Client: The target is a DUF5940 domain-containing protein: MKFQGHLKSGMPILEDVLGGAAALVEADDGISPRIRLDGVGRHKVSAGGSNPAVMEALAVEPLARLGLPTTAVDDYATELHNPEVTEPQGSGNVPERNYRTIAALAARRGDISKDDIGAFAAERGMPGYSPTQGHLASSLCYLPHAVDRLTTGGANRVMLIAKGSLFLGRMCQLSDGMSVLLERNGLTHEP

The starting nanobody, numbered sequentially along its chain, is: QVQLVESGGALVQPGGSLRLSCAASGFTVSRANMRWYRQAPGKEREWVAYIRYGDFYTSYEDSVKGRFTISRDDARNTVYLQMNSLKPEDTAVYYCAKVTTSESGPQSYSWGQGTQVTVSS

A model of the two together, with the target as the first chain:
């Protein structure tokens, strides 16, 4: 049997669910985690590209613009597709593939040794998954955890990355990508 | 200055267990991100395990998941690697490392001298 309707944890696999996530955004109060408006990443589906090209645009380019190495980001939250769902379907472990793509780009920049691609992905990728497959909204599901880590000092920077499927983007031309960089307050240094 | 001293490497039979230790000085392990690496003869050094500063998060290379456990003892300023169900392909010199990130440049590393683990077939 290829599909049983539950994860190994016993949690039901969520199907036919339409969901969303939202956050209240306010002016910088000098203490709460903040959004770096000068560090927004964008990828347009019309620009095409491989997964490395998408992650170059969404993760690497905004950090380069800020003069930061990829290792300055403690958490990279991409789509959180559950491999218990996607592996039997033949898509593999999608979040791990994304994290390893960012790690390979980090190595290409010289931010890490190529021998550390696995370590980078394990350390800076998300520790968990959604109970299903979820595109664009799933990185926002990390937001409460990111706020907690940025508030308590467990992380200095978190990047939330929303990318669509390149396949769906080519079919409907509606699947652009975007990333935002969150920082612990009090870290700001002029570029 | 930062020093890392690994110990506990030995010759063991397949299916056996070892616990490696990494005694640290010059910094506090509970406030650092710590890793284990290994290097087999003729191969590049590879990452094995990671324990994160500030919480209980640990992570492992796929081939050792479920068999190896990284931990730390803050009172003894020591990091451990518990290795179970050892296989001949686990034969390597095992290194403990402290990794420091920089806002402007590449990661820097502090390494121990390594400890030899040999799993006979």

Consultant: All structures and binding effects here are computed, and none has been tested experimentally.

Client: What does Y50→H do in the binder's CDR2?

Consultant: Computed binding goes down, so the starting design remains our reference, the best so far on which each variant is built. Y50 rests against the target's E123, whereas the histidine variant has no reliably predicted placement. A more polar ring may suit this spot poorly.

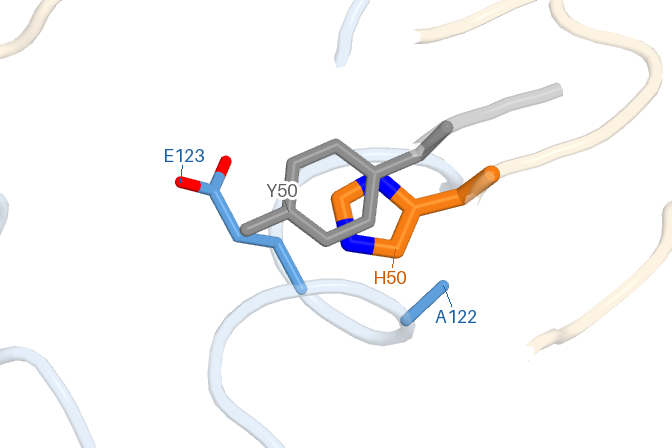
Y50→H near target A122 and E123, with the old side chain gray, the new one orange and target residues blue. The close-ups each come from a single predicted structure, whose polar contacts are dashed; the text counts only contacts that most of the models share.

Client: What about R35→K in CDR1, with S104→F, G105→I and P106→N in CDR3?

Consultant: Together they send computed binding sharply down. R35 forms salt bridges with the target's D116 and E123, while the three loop residues only graze the surface. Lysine keeps the charge but may not span both acids as arginine's broad tip does. The variant's pose is uncertain, though, and no single mutation can be blamed.

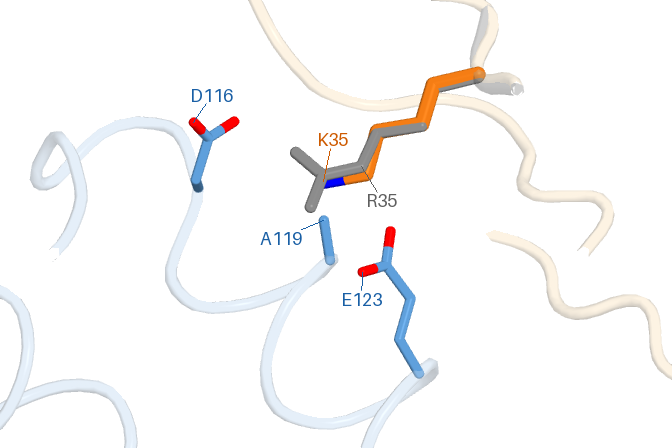
R35→K overlaid on the reference pose, with target D116, A119 and E123.

Client: And S102→D alone, in CDR3?

Consultant: It lowers computed binding. S102 only brushes the target's P69 and T71, and the aspartate variant cannot be placed with confidence, so the contacts don't explain the loss.

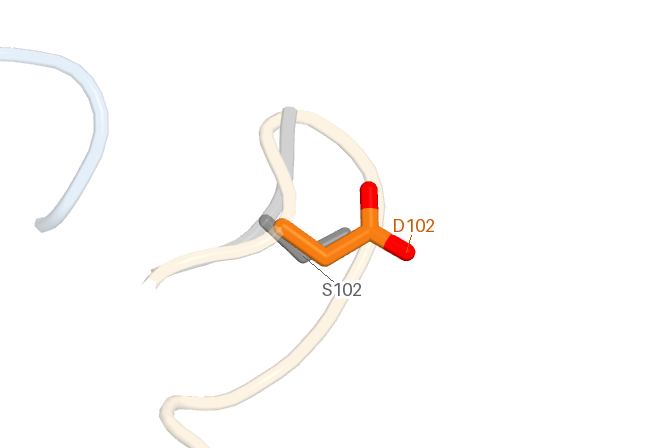
S102→D, with no target residue near enough to draw.

Client: Suppose R35→K comes with Y57→R, T101→F and E103→I.

Consultant: Computed binding falls a long way. Besides altering R35, this replaces Y57, which lies against target P127, and E103, which pairs with target R157. T101 has little contact to lose. Disturbing charge pairs at two sites could be costly, but the effects are inseparable and the new geometry is unclear.

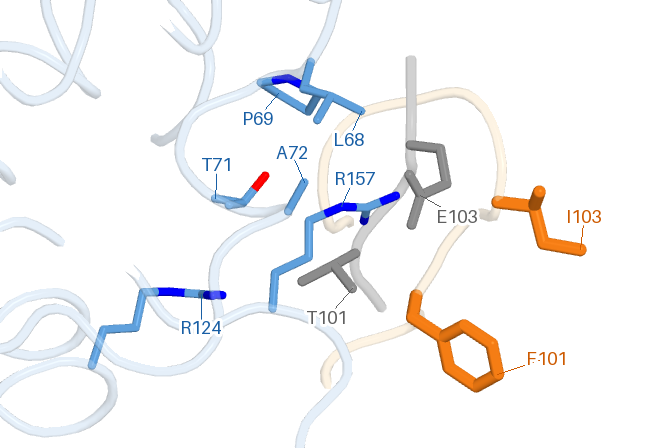
E103→I and T101→F overlaid on the reference pose, near target P69, T71, R124 and R157.

Client: How does Y50→V fare?

Consultant: Computed binding goes up, and this variant becomes the reference. Valine keeps the contact with target E123 and adds neighboring A122, on the same helix. Elsewhere, binder N33 now meets E123, R52 hydrogen-bonds to that residue's backbone, and Y53 gains a backbone hydrogen bond with target R149. A compact, nonpolar side chain probably lets the surrounding loops settle closer.

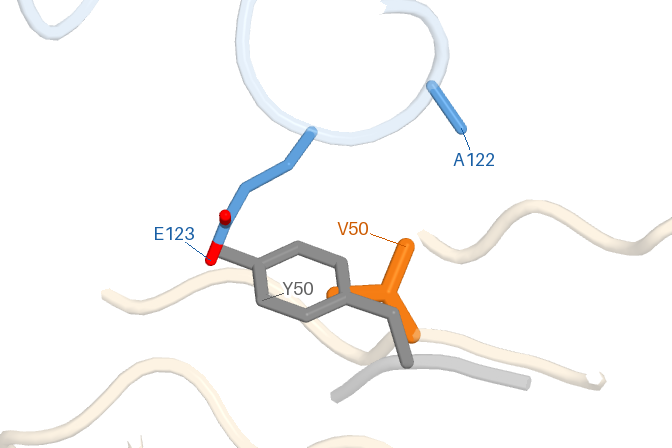
Y50→V beside target A122 and E123.

Client: With V50 in place, what comes of R35→M, Y57→I, S59→I and Q107→W?

Consultant: A large drop in computed binding. In the reference, Q107 lies against the target's T71 and I112 and hydrogen-bonds to its R124, while Y57 and S59 touch target P127 and A122. No dependable pose emerges for the variant. Methionine cannot make R35's salt bridges, which is one plausible cause among several.

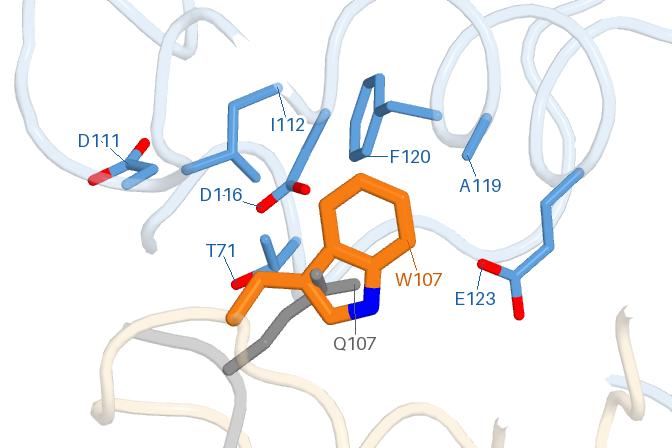
Q107→W among target residues including T71, I112, D116 and F120.

Client: What happens with V50→K?

Consultant: Computed binding goes down steeply. Valine fits against the target's A122 and E123, and where lysine would sit is unresolved. A nearby acid does not guarantee that a positive charge is welcome. With valine ahead of tyrosine, histidine and lysine, the position seems to prefer something small and nonpolar.

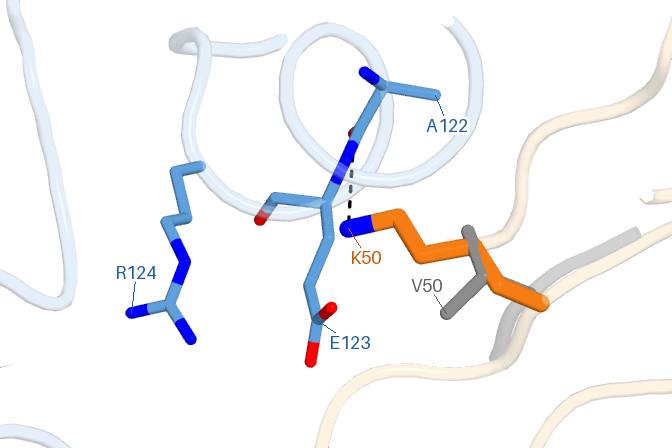
V50→K with target A122, E123 and R124.

Client: And S104→M in CDR3?

Consultant: That takes computed binding far down. Serine makes only glancing contact with target P69, and the methionine variant has no trustworthy placement. The contacts leave so large a loss unexplained.

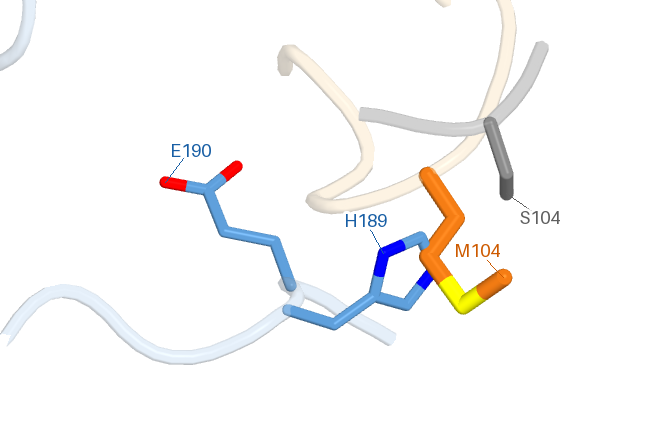
S104→M overlaid on the reference pose, near target H189 and E190.

Client: What does Y57→F do in CDR2?

Consultant: Computed binding declines. Both rings lie against the target's P127, so the contacts show no clear cause. The mutation removes only the hydroxyl, which suggests that its polarity or extra reach is useful.

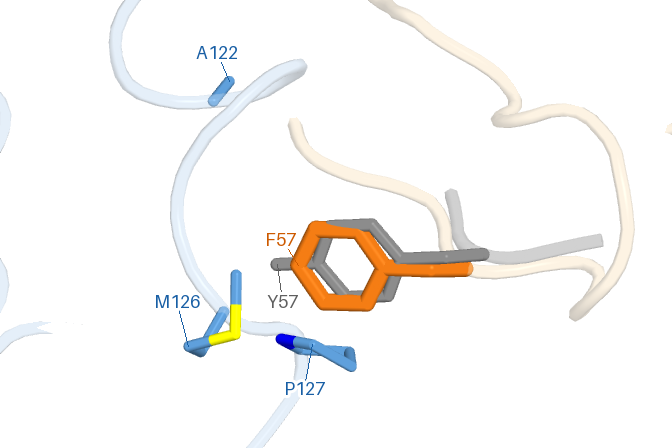
Y57→F near target A122, M126 and P127.

Client: How about R52→V in the same loop?

Consultant: There is a steep fall in computed binding. R52 forms a salt bridge with target D75 and hydrogen-bonds to the target backbone at E123 and G125. Valine's short hydrocarbon side chain can do neither, which probably explains the loss, although the variant's pose is uncertain.

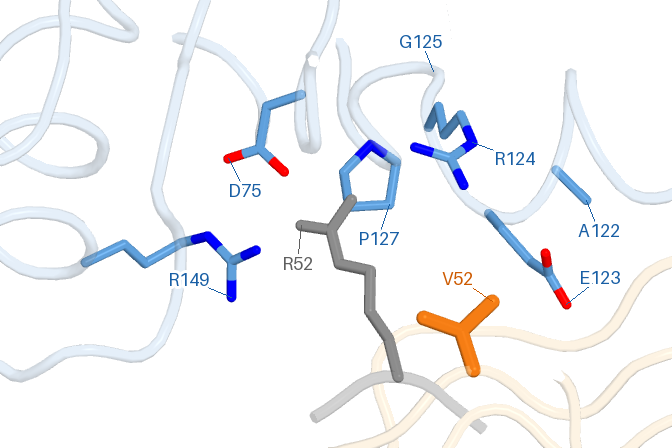
R52→V with target residues including D75, E123, G125 and R149.

Client: And R52→K?

Consultant: Computed binding goes down, though less than with valine. Lysine retains the salt bridge to target D75 and the bond to E123's backbone, but loses the bond to G125. Binder Y53 also loses its contacts with target R149 and G153. Charge seems to do part of the job, with arginine's additional hydrogen-bond donors supplying more.

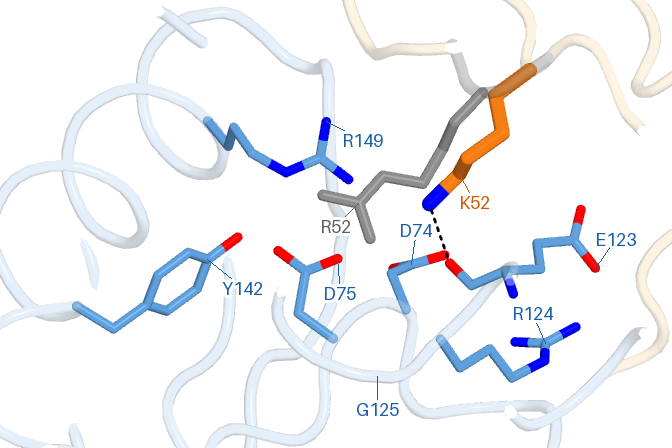
R52→K near target D75, E123, G125 and R149.

Client: What is the effect of G105→F in CDR3?

Consultant: It brings computed binding down. Glycine skims the target's P69 and T71, while phenylalanine leans on its G110 and D111. That new contact may not repay the loss of glycine's backbone freedom.

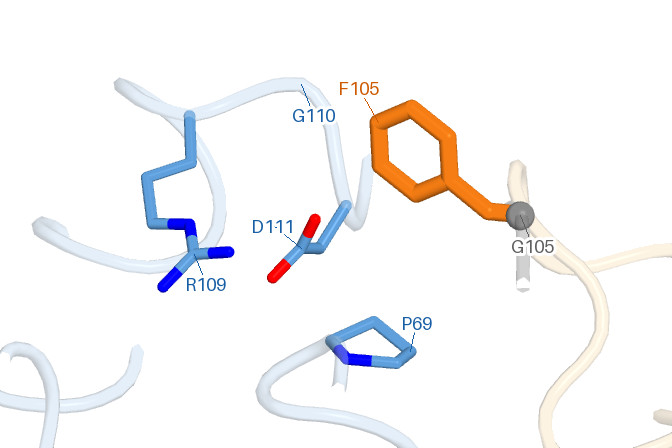
G105→F with target P69, R109, G110 and D111.

Client: And Y53→T in CDR2?

Consultant: Computed binding is about level, and the reference keeps tyrosine. Y53 has a backbone hydrogen bond with target R149 and lies over G153 and G154, whereas threonine hardly reaches R149 and G154. Those contacts apparently add little overall.

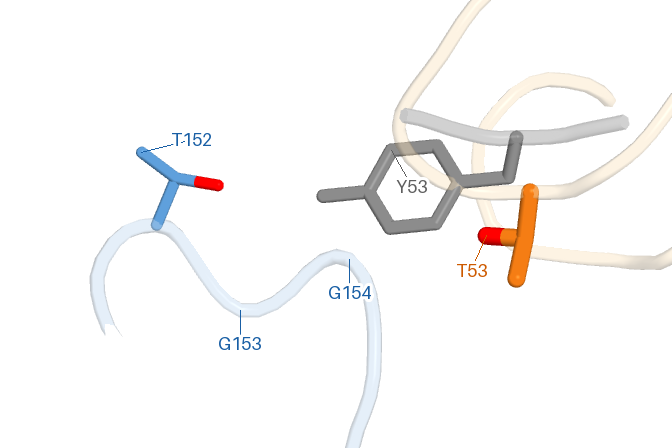
Y53→T beside target T152, G153 and G154.

Client: What about N33→Y in CDR1?

Consultant: Computed binding goes up strongly, making this the new reference. Asparagine hydrogen-bonds to target E123. Tyrosine instead lies along E123 and R124 and hydrogen-bonds to the target's D74 and R124, so its ring and longer reach probably both help. Binder V50 also gains contact with target A119, although some contacts go, including R52's bond to the E123 backbone.

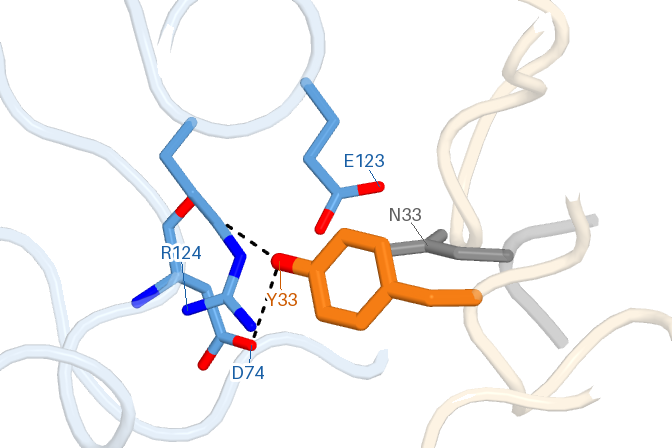
N33→Y with target D74, E123 and R124.

Client: On that background, how does R35→W fare?

Consultant: Computed binding drops heavily. Arginine bridges the target's D116 and E123 and rests on A119 between them, all on one side of a short stretch of chain. Tryptophan is bulky and uncharged, and the variant finds no convincing pose. As a lone mutation, it points directly to R35's importance.

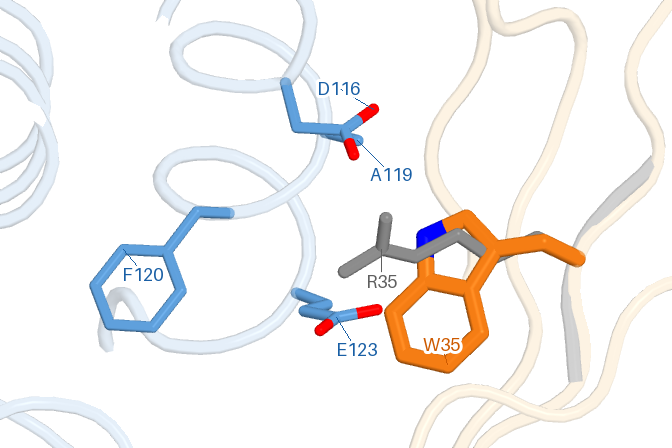
R35→W overlaid on the reference pose, with target D116, A119, F120 and E123.

Client: What if Y33→H, R35→Y, R52→Y and T101→Y come together?

Consultant: Down goes computed binding, by a wide margin. This replaces Y33's hydrogen-bonding hydroxyl, R35's charge, and R52, which now touches target P127 and R149 and bonds to target Y142. T101 is peripheral. Losing R35 might be enough, but the variant isolates nothing and its contacts can't be assigned.

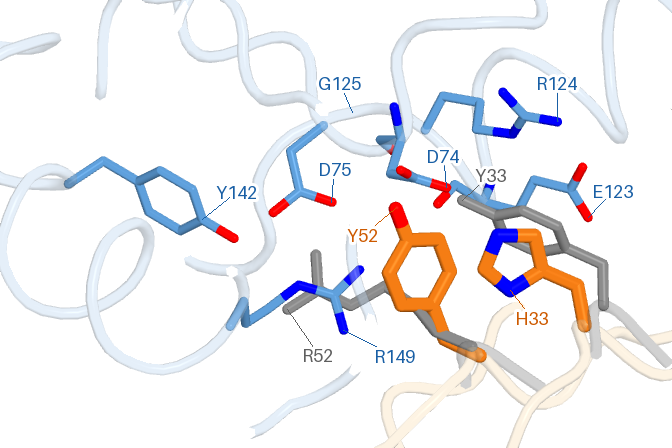
R52→Y and Y33→H overlaid on the reference pose, near target D74, E123, R124, Y142 and R149.

Client: And V29→I, Y33→N, Y57→W and P106→L together?

Consultant: Computed binding rises, and all four mutations pass into the reference. The pose shifts, with W57 extending beyond target P127 to G128 and Y129. Binder R52 gains hydrogen bonds to the target backbone at A122 and E123, while W47 and V50 lose some contact with that helix. The restored N33 touches E123 but lacks tyrosine's hydrogen bonds, and neither I29 nor L106 contacts the target consistently. Tryptophan's broad ring is a plausible contributor, but no mutation can take sole credit, and this doesn't show that asparagine beats tyrosine at 33.

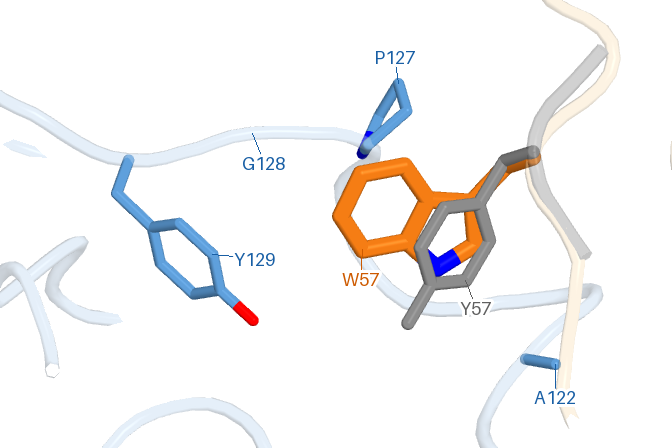
Y57→W with the old binder overlaid on the new pose, near target A122, P127, G128 and Y129.

Client: What does R35→F do from there?

Consultant: It sends computed binding far down. Phenylalanine touches target E123, but the salt bridges to D116 and E123 are gone, as is the contact with A119. Binder Y37 and V50 also lose packing contacts, and gains at N33 and W47 don't compensate. A neutral ring appears unable to replace the charge pairing.

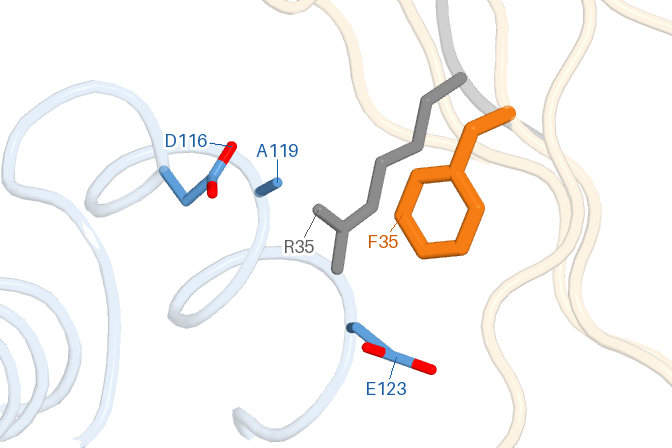
R35→F with target D116, A119 and E123.

Client: Which design comes out best overall?

Consultant: The one carrying V29→I, Y50→V, Y57→W and P106→L. Its computed binding is far above that of the start, and its interface is confidently predicted. Its sequence is: QVQLVESGGALVQPGGSLRLSCAASGFTISRANMRWYRQAPGKEREWVAVIRYGDFWTSYEDSVKGRFTISRDDARNTVYLQMNSLKPEDTAVYYCAKVTTSESGLQSYSWGQGTQVTVSS

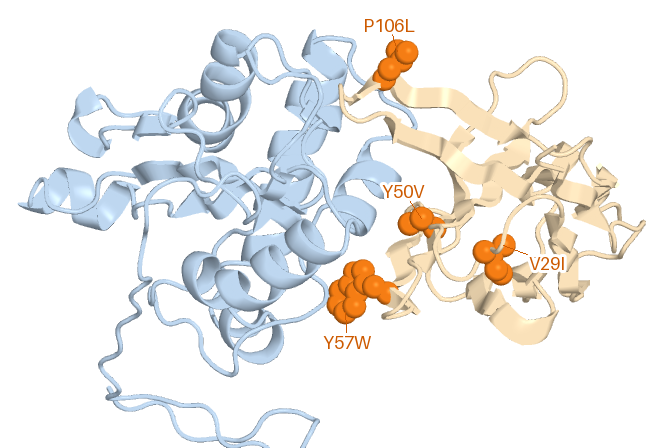
The final complex, with the target pale blue, the binder pale orange and side chains that differ from the start as orange spheres.

Client: So what does this target want from a binder?

Consultant: The predictions favor a binder centered on the target's D116 to E123 stretch. Arginine at binder position 35 pairs with both acids, supported by Y37 and Y109 hydrogen-bonding to target D116, and by W47 against target G118 and A119. Binder position 50 does best with compact, nonpolar valine, and 52 with arginine, which can donate hydrogen bonds to the target backbone.

At binder position 57, they favor a large aromatic with a polar group over the target's P127 loop, though tryptophan's advantage appears only alongside other mutations. Tyrosine at 33 strongly raises computed binding as a single mutation, but is untested with W57. Position 53 tolerates threonine.

They argue against aromatics at 35, histidine or lysine at 50, and shorter side chains at 52. CDR3 also deserves caution: aspartate at 102, methionine at 104 and phenylalanine at 105 each lower computed binding, even though the residues they replace make little contact.